# Changes to a minibinder against an AraC-like protein

The target was an AraC-like DNA-binding protein from Actinomycetes, possibly a single domain of it.

Target sequence: MSTGSTSRPGALAERFVKVVGKPPLTYLKDWRMTLAADLLTESTSTVTAVAHQVGYADAFGFSTAFKRFHGVNPTECRTDCRT

Starting binder sequence: MEEKFEKKVEEIAKEYPEVPKSVIEKLWEQFKRAFPKFLKRQGVKSEEKAEAFGEVGIMHLRLEVLAYLEKLKAQQ

Computed backbone of the complex, before any changes:
């Protein structure tokens, strides 16, 4: 379920889970996938540039995670993730 | 609405003086644009908890600032 194995969440992390319903690192991963789709549809940034902006070292790992999250690869998202 | 978040941006900028205010403003602009899409994907309407939106926005911004600081320290 959780991808983090932290046994001592801080006060911010604890409050975050109560409000958001998921740990901060899980939230940030999901958020960054959403932000990536927004960047792909709202700009002409390359897949590599978007990957770096959302914290991935390379486009391959980003594209794999992106497809898992969105169901389409980043290139397909430019037309399919609008709306 | 923007006046409300200008005050929050200033508070965060005072709390984390190592982070330029322009970075915090950029993070906030990204949040404003993408968060409704994020909520739609999660199946939660943004108007369902107007107070939660503001509270989530503040906590979101603090998390991104802390992540920026970690990135900044790693580059040194």
């Amino acid at each position: 379920m959780s991808t983090g194995s932290t046994s001592r969440p801080g006060a911010l992390a604890e409050r975050f889970v109560k409000v958001v319903g998921k740990p901060p690192l899980t939230y940030l991963k999901d958020w960054r996938m959403t932000l990536a789709a927004d960047l792909l549809t709202e700009s002409t940034s390359t897949v590599t540039a978007v990957a770096h902006q959302v914290g991935y070292a390379d486009a391959f790992g980003f594209s794999t995670a992106f497809k898992r999250f969105h169901g389409v690869n980043p290139t397909e998202c430019r037309t399919d993730c609008r709306t | 609405m923007e006046e409300k978040f200008e005050k929050k941006v200033e508070e965060i900028a005072k709390e984390y003086p190592e982070v330029p205010k322009s970075v915090i403003e950029k993070l906030w602009e990204q949040f404003k644009r993408a968060f409704p899409k994020f909520l739609k994907r999660q199946g939660v309407k943004s108007e369902e908890k107007a107070e939660a939106f503001g509270e989530v926005g503040i906590m979101h911004l603090r998390l991104e600032v802390l992540a920026y600081l970690e990135k900044l320290k790693a580059q040194q």

Every structure and outcome here was predicted by computation, and none was measured in an experiment.

## Binder helix 3 and its tail

The first mutant changed binder Gln75 to Ala, at the end of helix 3, where the glutamine had no lasting contact with the target. Introducing this change left predicted affinity about the same. The alanine made no stable contact either, and the starting design was retained.

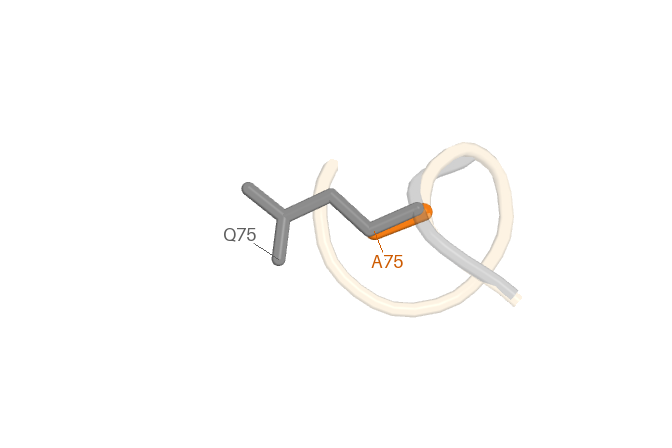
Binder Gln75 to Ala, with the old binder overlaid on the new pose, the old side chain gray and the new one orange; target residues, blue in close-ups, are too distant to appear. Throughout, dashed lines are the polar contacts of just the one model drawn; the text follows the consensus of the predictions, so the two can differ.

The next mutant changed binder His60 to Leu in helix 3. The histidine had hydrogen-bonded to target Tyr27 and rested against both that ring and target Trp31. The prediction placed this mutant far above the best design so far, and Leu60 was carried forward.

The leucine only grazed target Leu28 and Trp31, but the binder shifted its pose. Binder Gln30 moved from target Leu35 to Leu39, binder Arg33 met target Glu42, and binder Arg41 formed a salt bridge with target Asp30, while some packing on target Arg15 and Val20 was lost. Replacing a polar ring beside hydrophobic residues probably allowed a better overall fit.

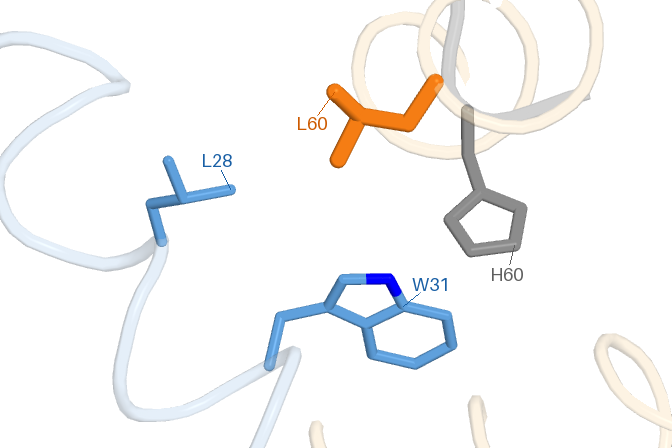
Binder His60 to Leu beside target Leu28 and Trp31, with the old binder overlaid on the new pose.

Binder Gln75 to Ala was then tried in the Leu60 design, where the glutamine again had no stable target partner. This mutant showed no real gain or loss in predicted binding and was set aside. Ala75 also stayed out of the interface.

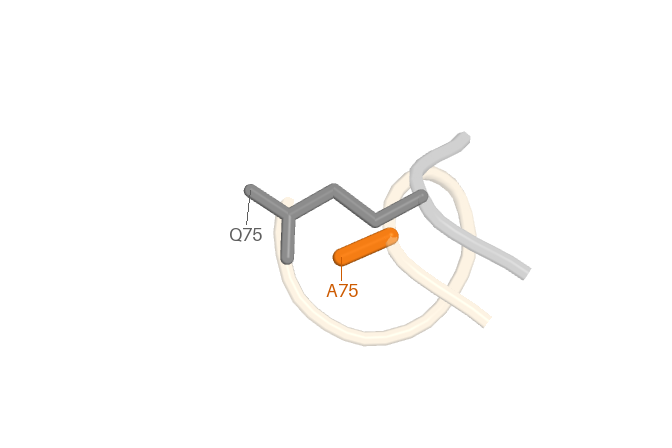
Binder Gln75 to Ala, with no target residue near enough to show.

## Around target Trp31

One mutant combined binder Leu27 to Tyr in helix 2 with Leu60 to His. Leu27 had brushed target Gln53, and Leu60 had lightly touched target Leu28 and Trp31. The computed verdict was strongly detrimental, and both leucines stayed.

The new tyrosine found no steady partner. His60 recovered its hydrogen bond to target Tyr27, the pose shifted, and binder Gln30 returned to target Leu35, leaving Leu39 and Gln53. This partial return to the starting arrangement pointed to the histidine, and suggested that a hydrogen bond need not compensate for a poorer fit.

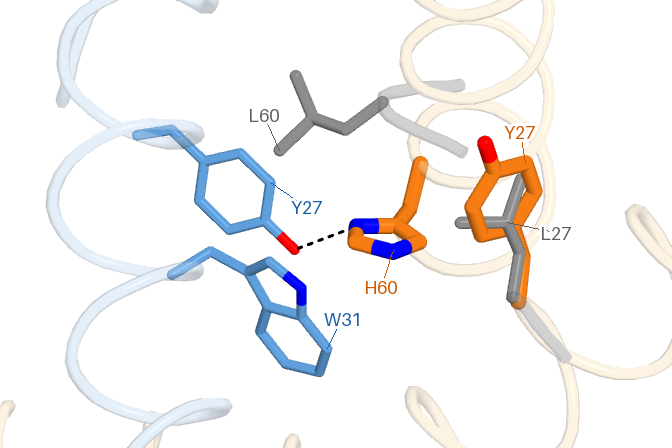
Binder Leu60 to His and Leu27 to Tyr, with target Tyr27 and Trp31 and the old binder overlaid on the new pose.

Binder Phe31 to Trp enlarged a helix 2 ring that lay against target Trp31. The verdict was essentially unchanged predicted binding, so Phe31 stayed. The larger ring met the same target residue, suggesting that either aromatic could serve. Elsewhere, binder Glu64 gained a hydrogen bond to target Gln53, while binder Arg41 lost its salt bridge to target Asp30.

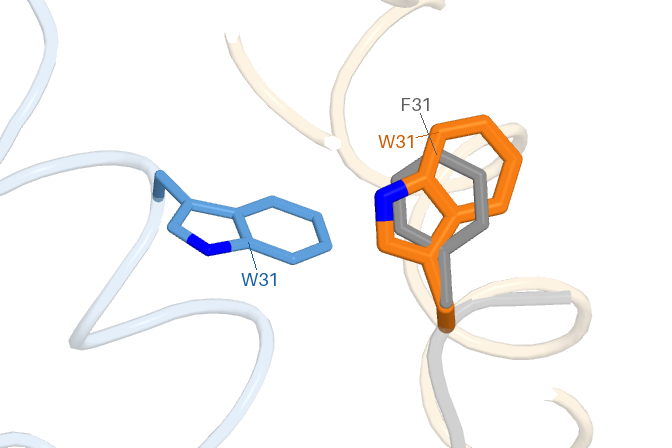
Binder Phe31 to Trp beside target Trp31.

## The target helix bearing Arg15

Binder Ala52 to Leu and Glu55 to Arg came together in helix 3. Ala52 had touched target Val19, and Glu55 had formed a salt bridge with target Arg15. With these changes, modelled binding appeared diminished, and neither was kept.

Leu52 reached target Arg15, Phe16 and Val19. Arg55 lay against target Leu12 but put a positive charge near target Arg15, which now paired with binder Glu48. Repulsion may have outweighed the added packing, although the two changes were not tested separately.

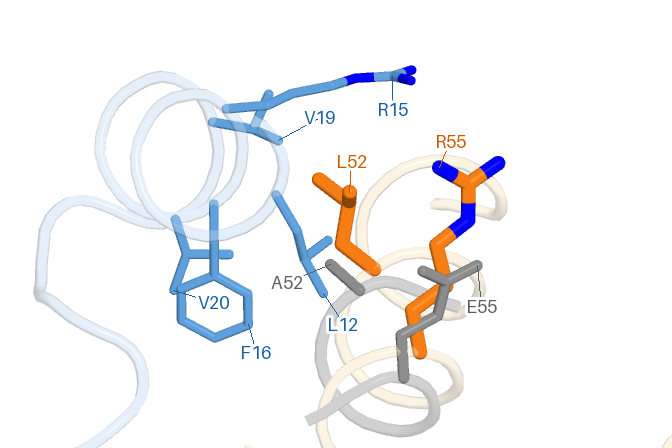
Binder Ala52 to Leu and Glu55 to Arg among target Leu12, Arg15, Phe16, Val19 and Val20.

## Binder helix 2 and the interface rim

Binder Phe38 to Met replaced a helix 2 ring seated against target Asp30, Trp31 and Thr34. Introducing it sharply lowered predicted affinity, and Phe38 was retained. Methionine contacted target Tyr27, Asp30 and Trp31 but no longer Thr34. The salt bridge from binder Arg41 to target Asp30 disappeared, and helix 3 contacts rearranged. A flexible chain apparently could not stand in for the broad, rigid ring.

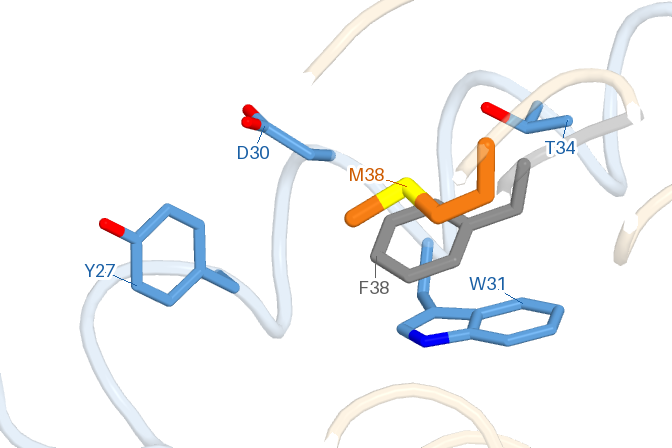
Binder Phe38 to Met with target Tyr27, Asp30, Trp31 and Thr34.

The next mutant paired binder Leu27 to Phe with Glu64 to Lys in helix 3. Both old residues had skimmed target Gln53, and Glu64 also target Leu35. The calculation put it about level with the best design so far, which stood. Phe27 made no lasting contact, and Lys64 kept the same faint ones, so both positions probably contributed little in this pose.

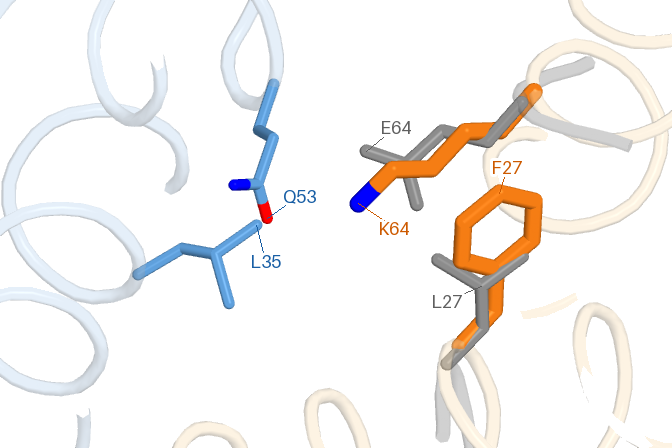
Binder Glu64 to Lys and Leu27 to Phe, with target Leu35 and Gln53.

Binder Lys37 to Ala changed a helix 2 residue that formed a salt bridge with target Asp38. This mutant was one to drop, as it was predicted to bind worse. Alanine merely grazed target Thr34, and the missing charge pair was the likely cost.

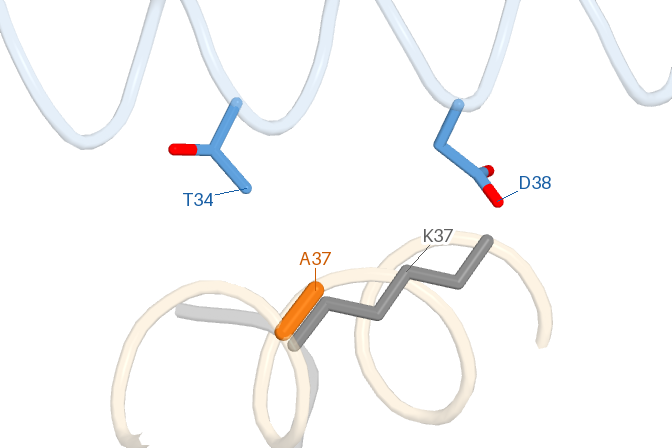
Binder Lys37 to Ala near target Thr34 and Asp38.

Binder Phe38 to Val was combined with Lys49 to Asn in helix 3. Phe38 had rested on target Asp30, Trp31 and Thr34, whereas Lys49 had just reached target Val19. The pair was computed to be severely detrimental and was discarded. The binder could not be placed reliably, so no new contacts could be read. Loss of the ring was the likelier cause given the methionine result, though Asn49 could not be excluded.

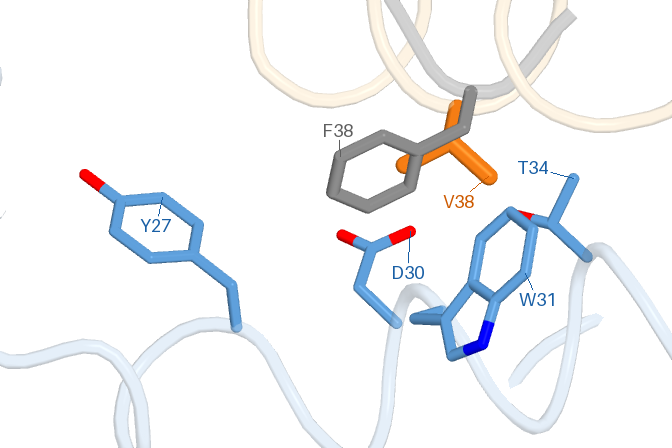
Binder Phe38 to Val, overlaid on the earlier design's pose, with target Tyr27, Asp30, Trp31 and Thr34.

Binder Phe35 to Ser replaced another helix 2 ring that leaned on target Trp31. The verdict was greatly reduced predicted binding, and Phe35 stayed. Again no dependable pose emerged. A small polar side chain presumably could not supply the hydrophobic cover that phenylalanine gave the target's tryptophan.

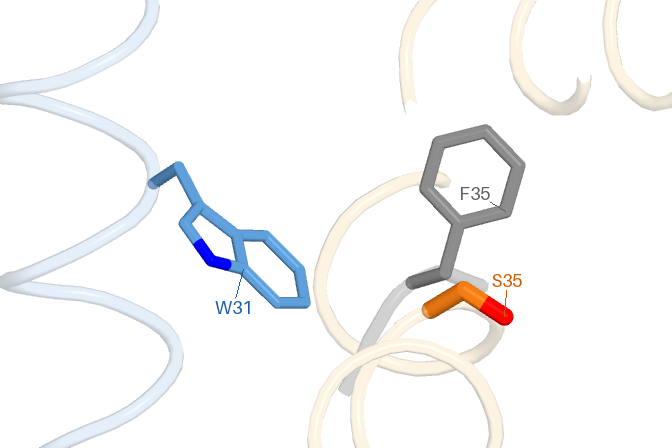
Binder Phe35 to Ser beside target Trp31.

## The target surface around Pro24 and Tyr27

Binder Gln42 to Ile in helix 2 came with Val56 to Trp in helix 3. Gln42 had touched target Tyr27 and hydrogen-bonded to target Asp30, while Val56 had sat against target Leu12, Phe16 and Pro24. With both changes, predicted binding appeared enhanced, and this became the best design so far.

Ile42 lay against target Tyr27 and Asp30 without the hydrogen bond. Trp56 spanned target Phe16, Pro24, Tyr27, Leu28 and Trp31. Binder Leu60 settled onto target Trp31 and binder Glu64 hydrogen-bonded to target Gln53, although binder Arg41 lost its salt bridge. The large ring plausibly suited this wide hydrophobic patch, but this mutant alone could not divide the credit.

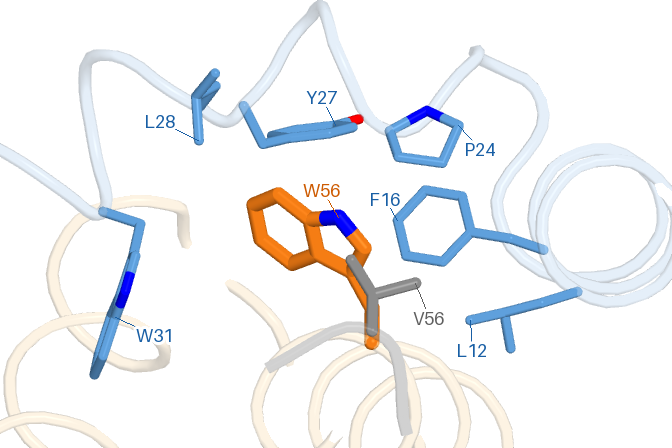
Binder Val56 to Trp among target Leu12, Phe16, Pro24, Tyr27, Leu28 and Trp31.

Binder Trp56 to Ile then replaced the ring spanning that patch, leaving Ile42 in place. Introducing it lowered predicted affinity, so Trp56 was kept. Like the earlier valine, isoleucine reached only target Leu12, Phe16 and Pro24, and binder Leu60 no longer pressed on target Trp31. This supported a benefit from tryptophan's reach, while the contribution of Ile42 remained unknown.

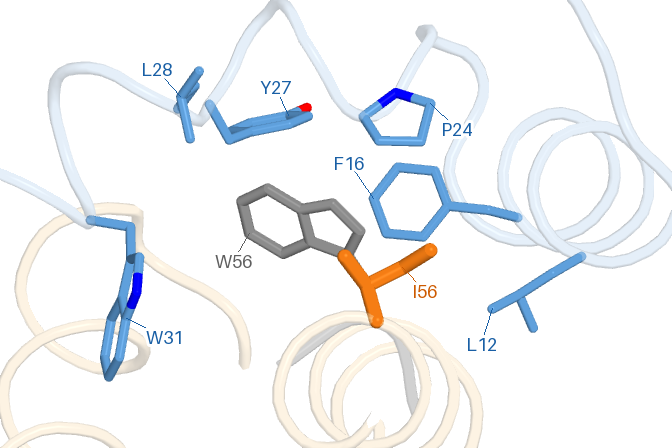
Binder Trp56 to Ile among target Leu12, Phe16, Pro24, Tyr27, Leu28 and Trp31.

## Along the middle of binder helix 2

Binder Arg33 to Asp reversed the charge of a residue that lay along target Asp38 and Glu42 and formed a salt bridge with the former. The prediction placed it below the best design so far, and Arg33 stayed. The aspartate sat near both acidic residues, probably turning attraction into repulsion. Hydrogen bonds from binder Arg41 to target Thr34 and from binder Glu64 to target Gln53 were also lost.

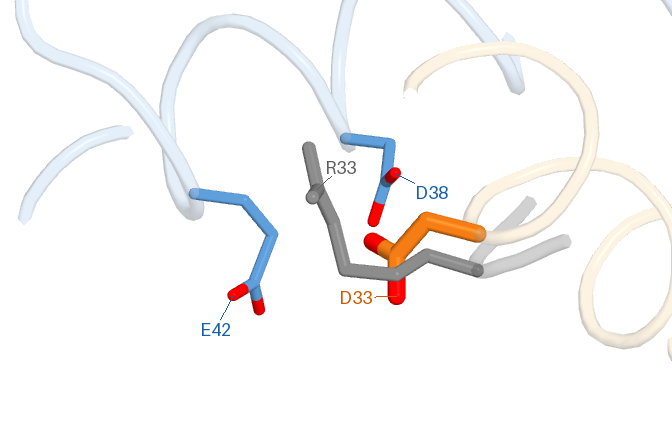
Binder Arg33 to Asp near target Asp38 and Glu42.

Binder Phe35 to Gly was paired with Lys49 to Met in helix 3. Phe35 had lain against target Trp31, and Lys49 had brushed target Val19 and Val20. This mutant was dropped, being predicted to bind far worse.

Gly35 hardly reached target Trp31, and Met49 had no stable partner. The pose moved, and binder Lys37 lost its salt bridge to target Asp38. The serine result made the missing ring the likely cause, and glycine may also have loosened the helix, but the effect of Met49 was not isolated.

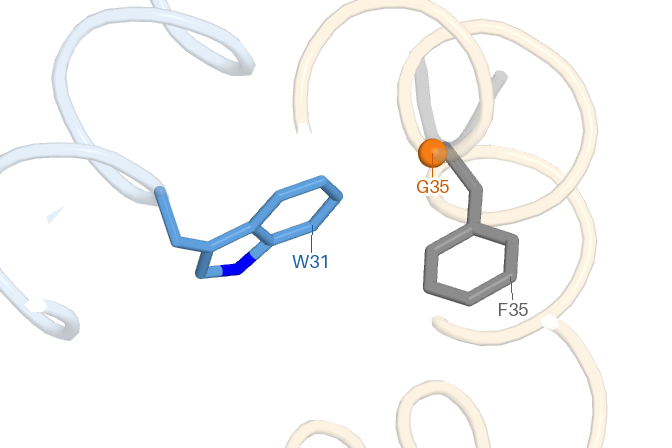
Binder Phe35 to Gly beside target Trp31.

Binder Leu27 to Tyr was tried alone, replacing a side chain that lightly touched target Gln53. The computed verdict was inconsequential, and Leu27 stayed. Tyrosine made the same slight contact. Although the surrounding design differed, this suggested that His60 had caused the large loss when the two changes came together.

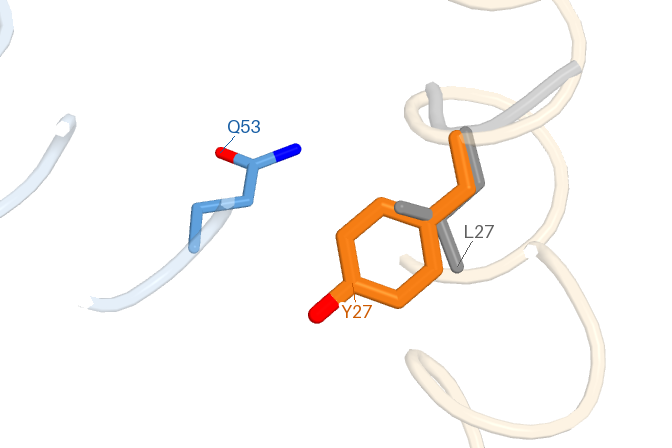
Binder Leu27 to Tyr near target Gln53.

## The whole interface

The best design overall carried binder Gln42 to Ile, Val56 to Trp and His60 to Leu. It was predicted to bind far better than the start, with a confidently modelled interface.

Final binder sequence: MEEKFEKKVEEIAKEYPEVPKSVIEKLWEQFKRAFPKFLKRIGVKSEEKAEAFGEWGIMLLRLEVLAYLEKLKAQQ

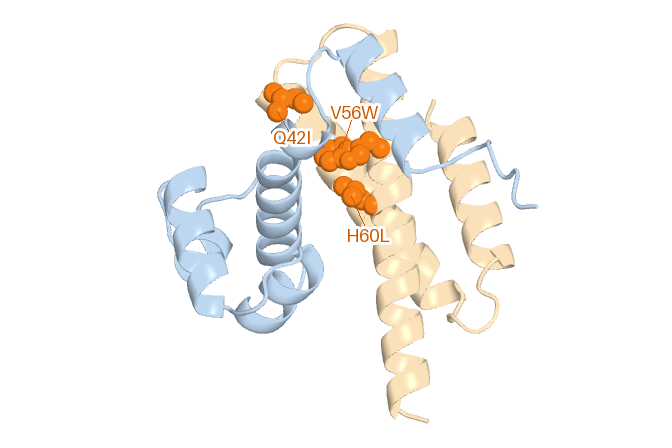
The final complex, with the target pale blue, the binder pale orange and the side chains that differ from the start as orange spheres.

The predictions favored a hydrophobic face built around target Trp31. On binder helix 2, that meant phenylalanine at positions 35 and 38, with either phenylalanine or tryptophan at 31. On helix 3, it meant a large aromatic at 56, reaching from target Phe16 to Trp31, and leucine at 60. Beside this core, they favored positive side chains at binder positions 33 and 37, facing the acidic patch of target Asp38 and Glu42.

The changes tried at binder positions 27, 64 and 75 made little difference. The predictions disfavored small or flexible replacements for binder Phe35 and Phe38, histidine at 60, a smaller side chain at 56, and removal or reversal of the positive charges near target Asp38. Less certainly, they also disfavored replacing binder Glu55 with a positive residue beside target Arg15.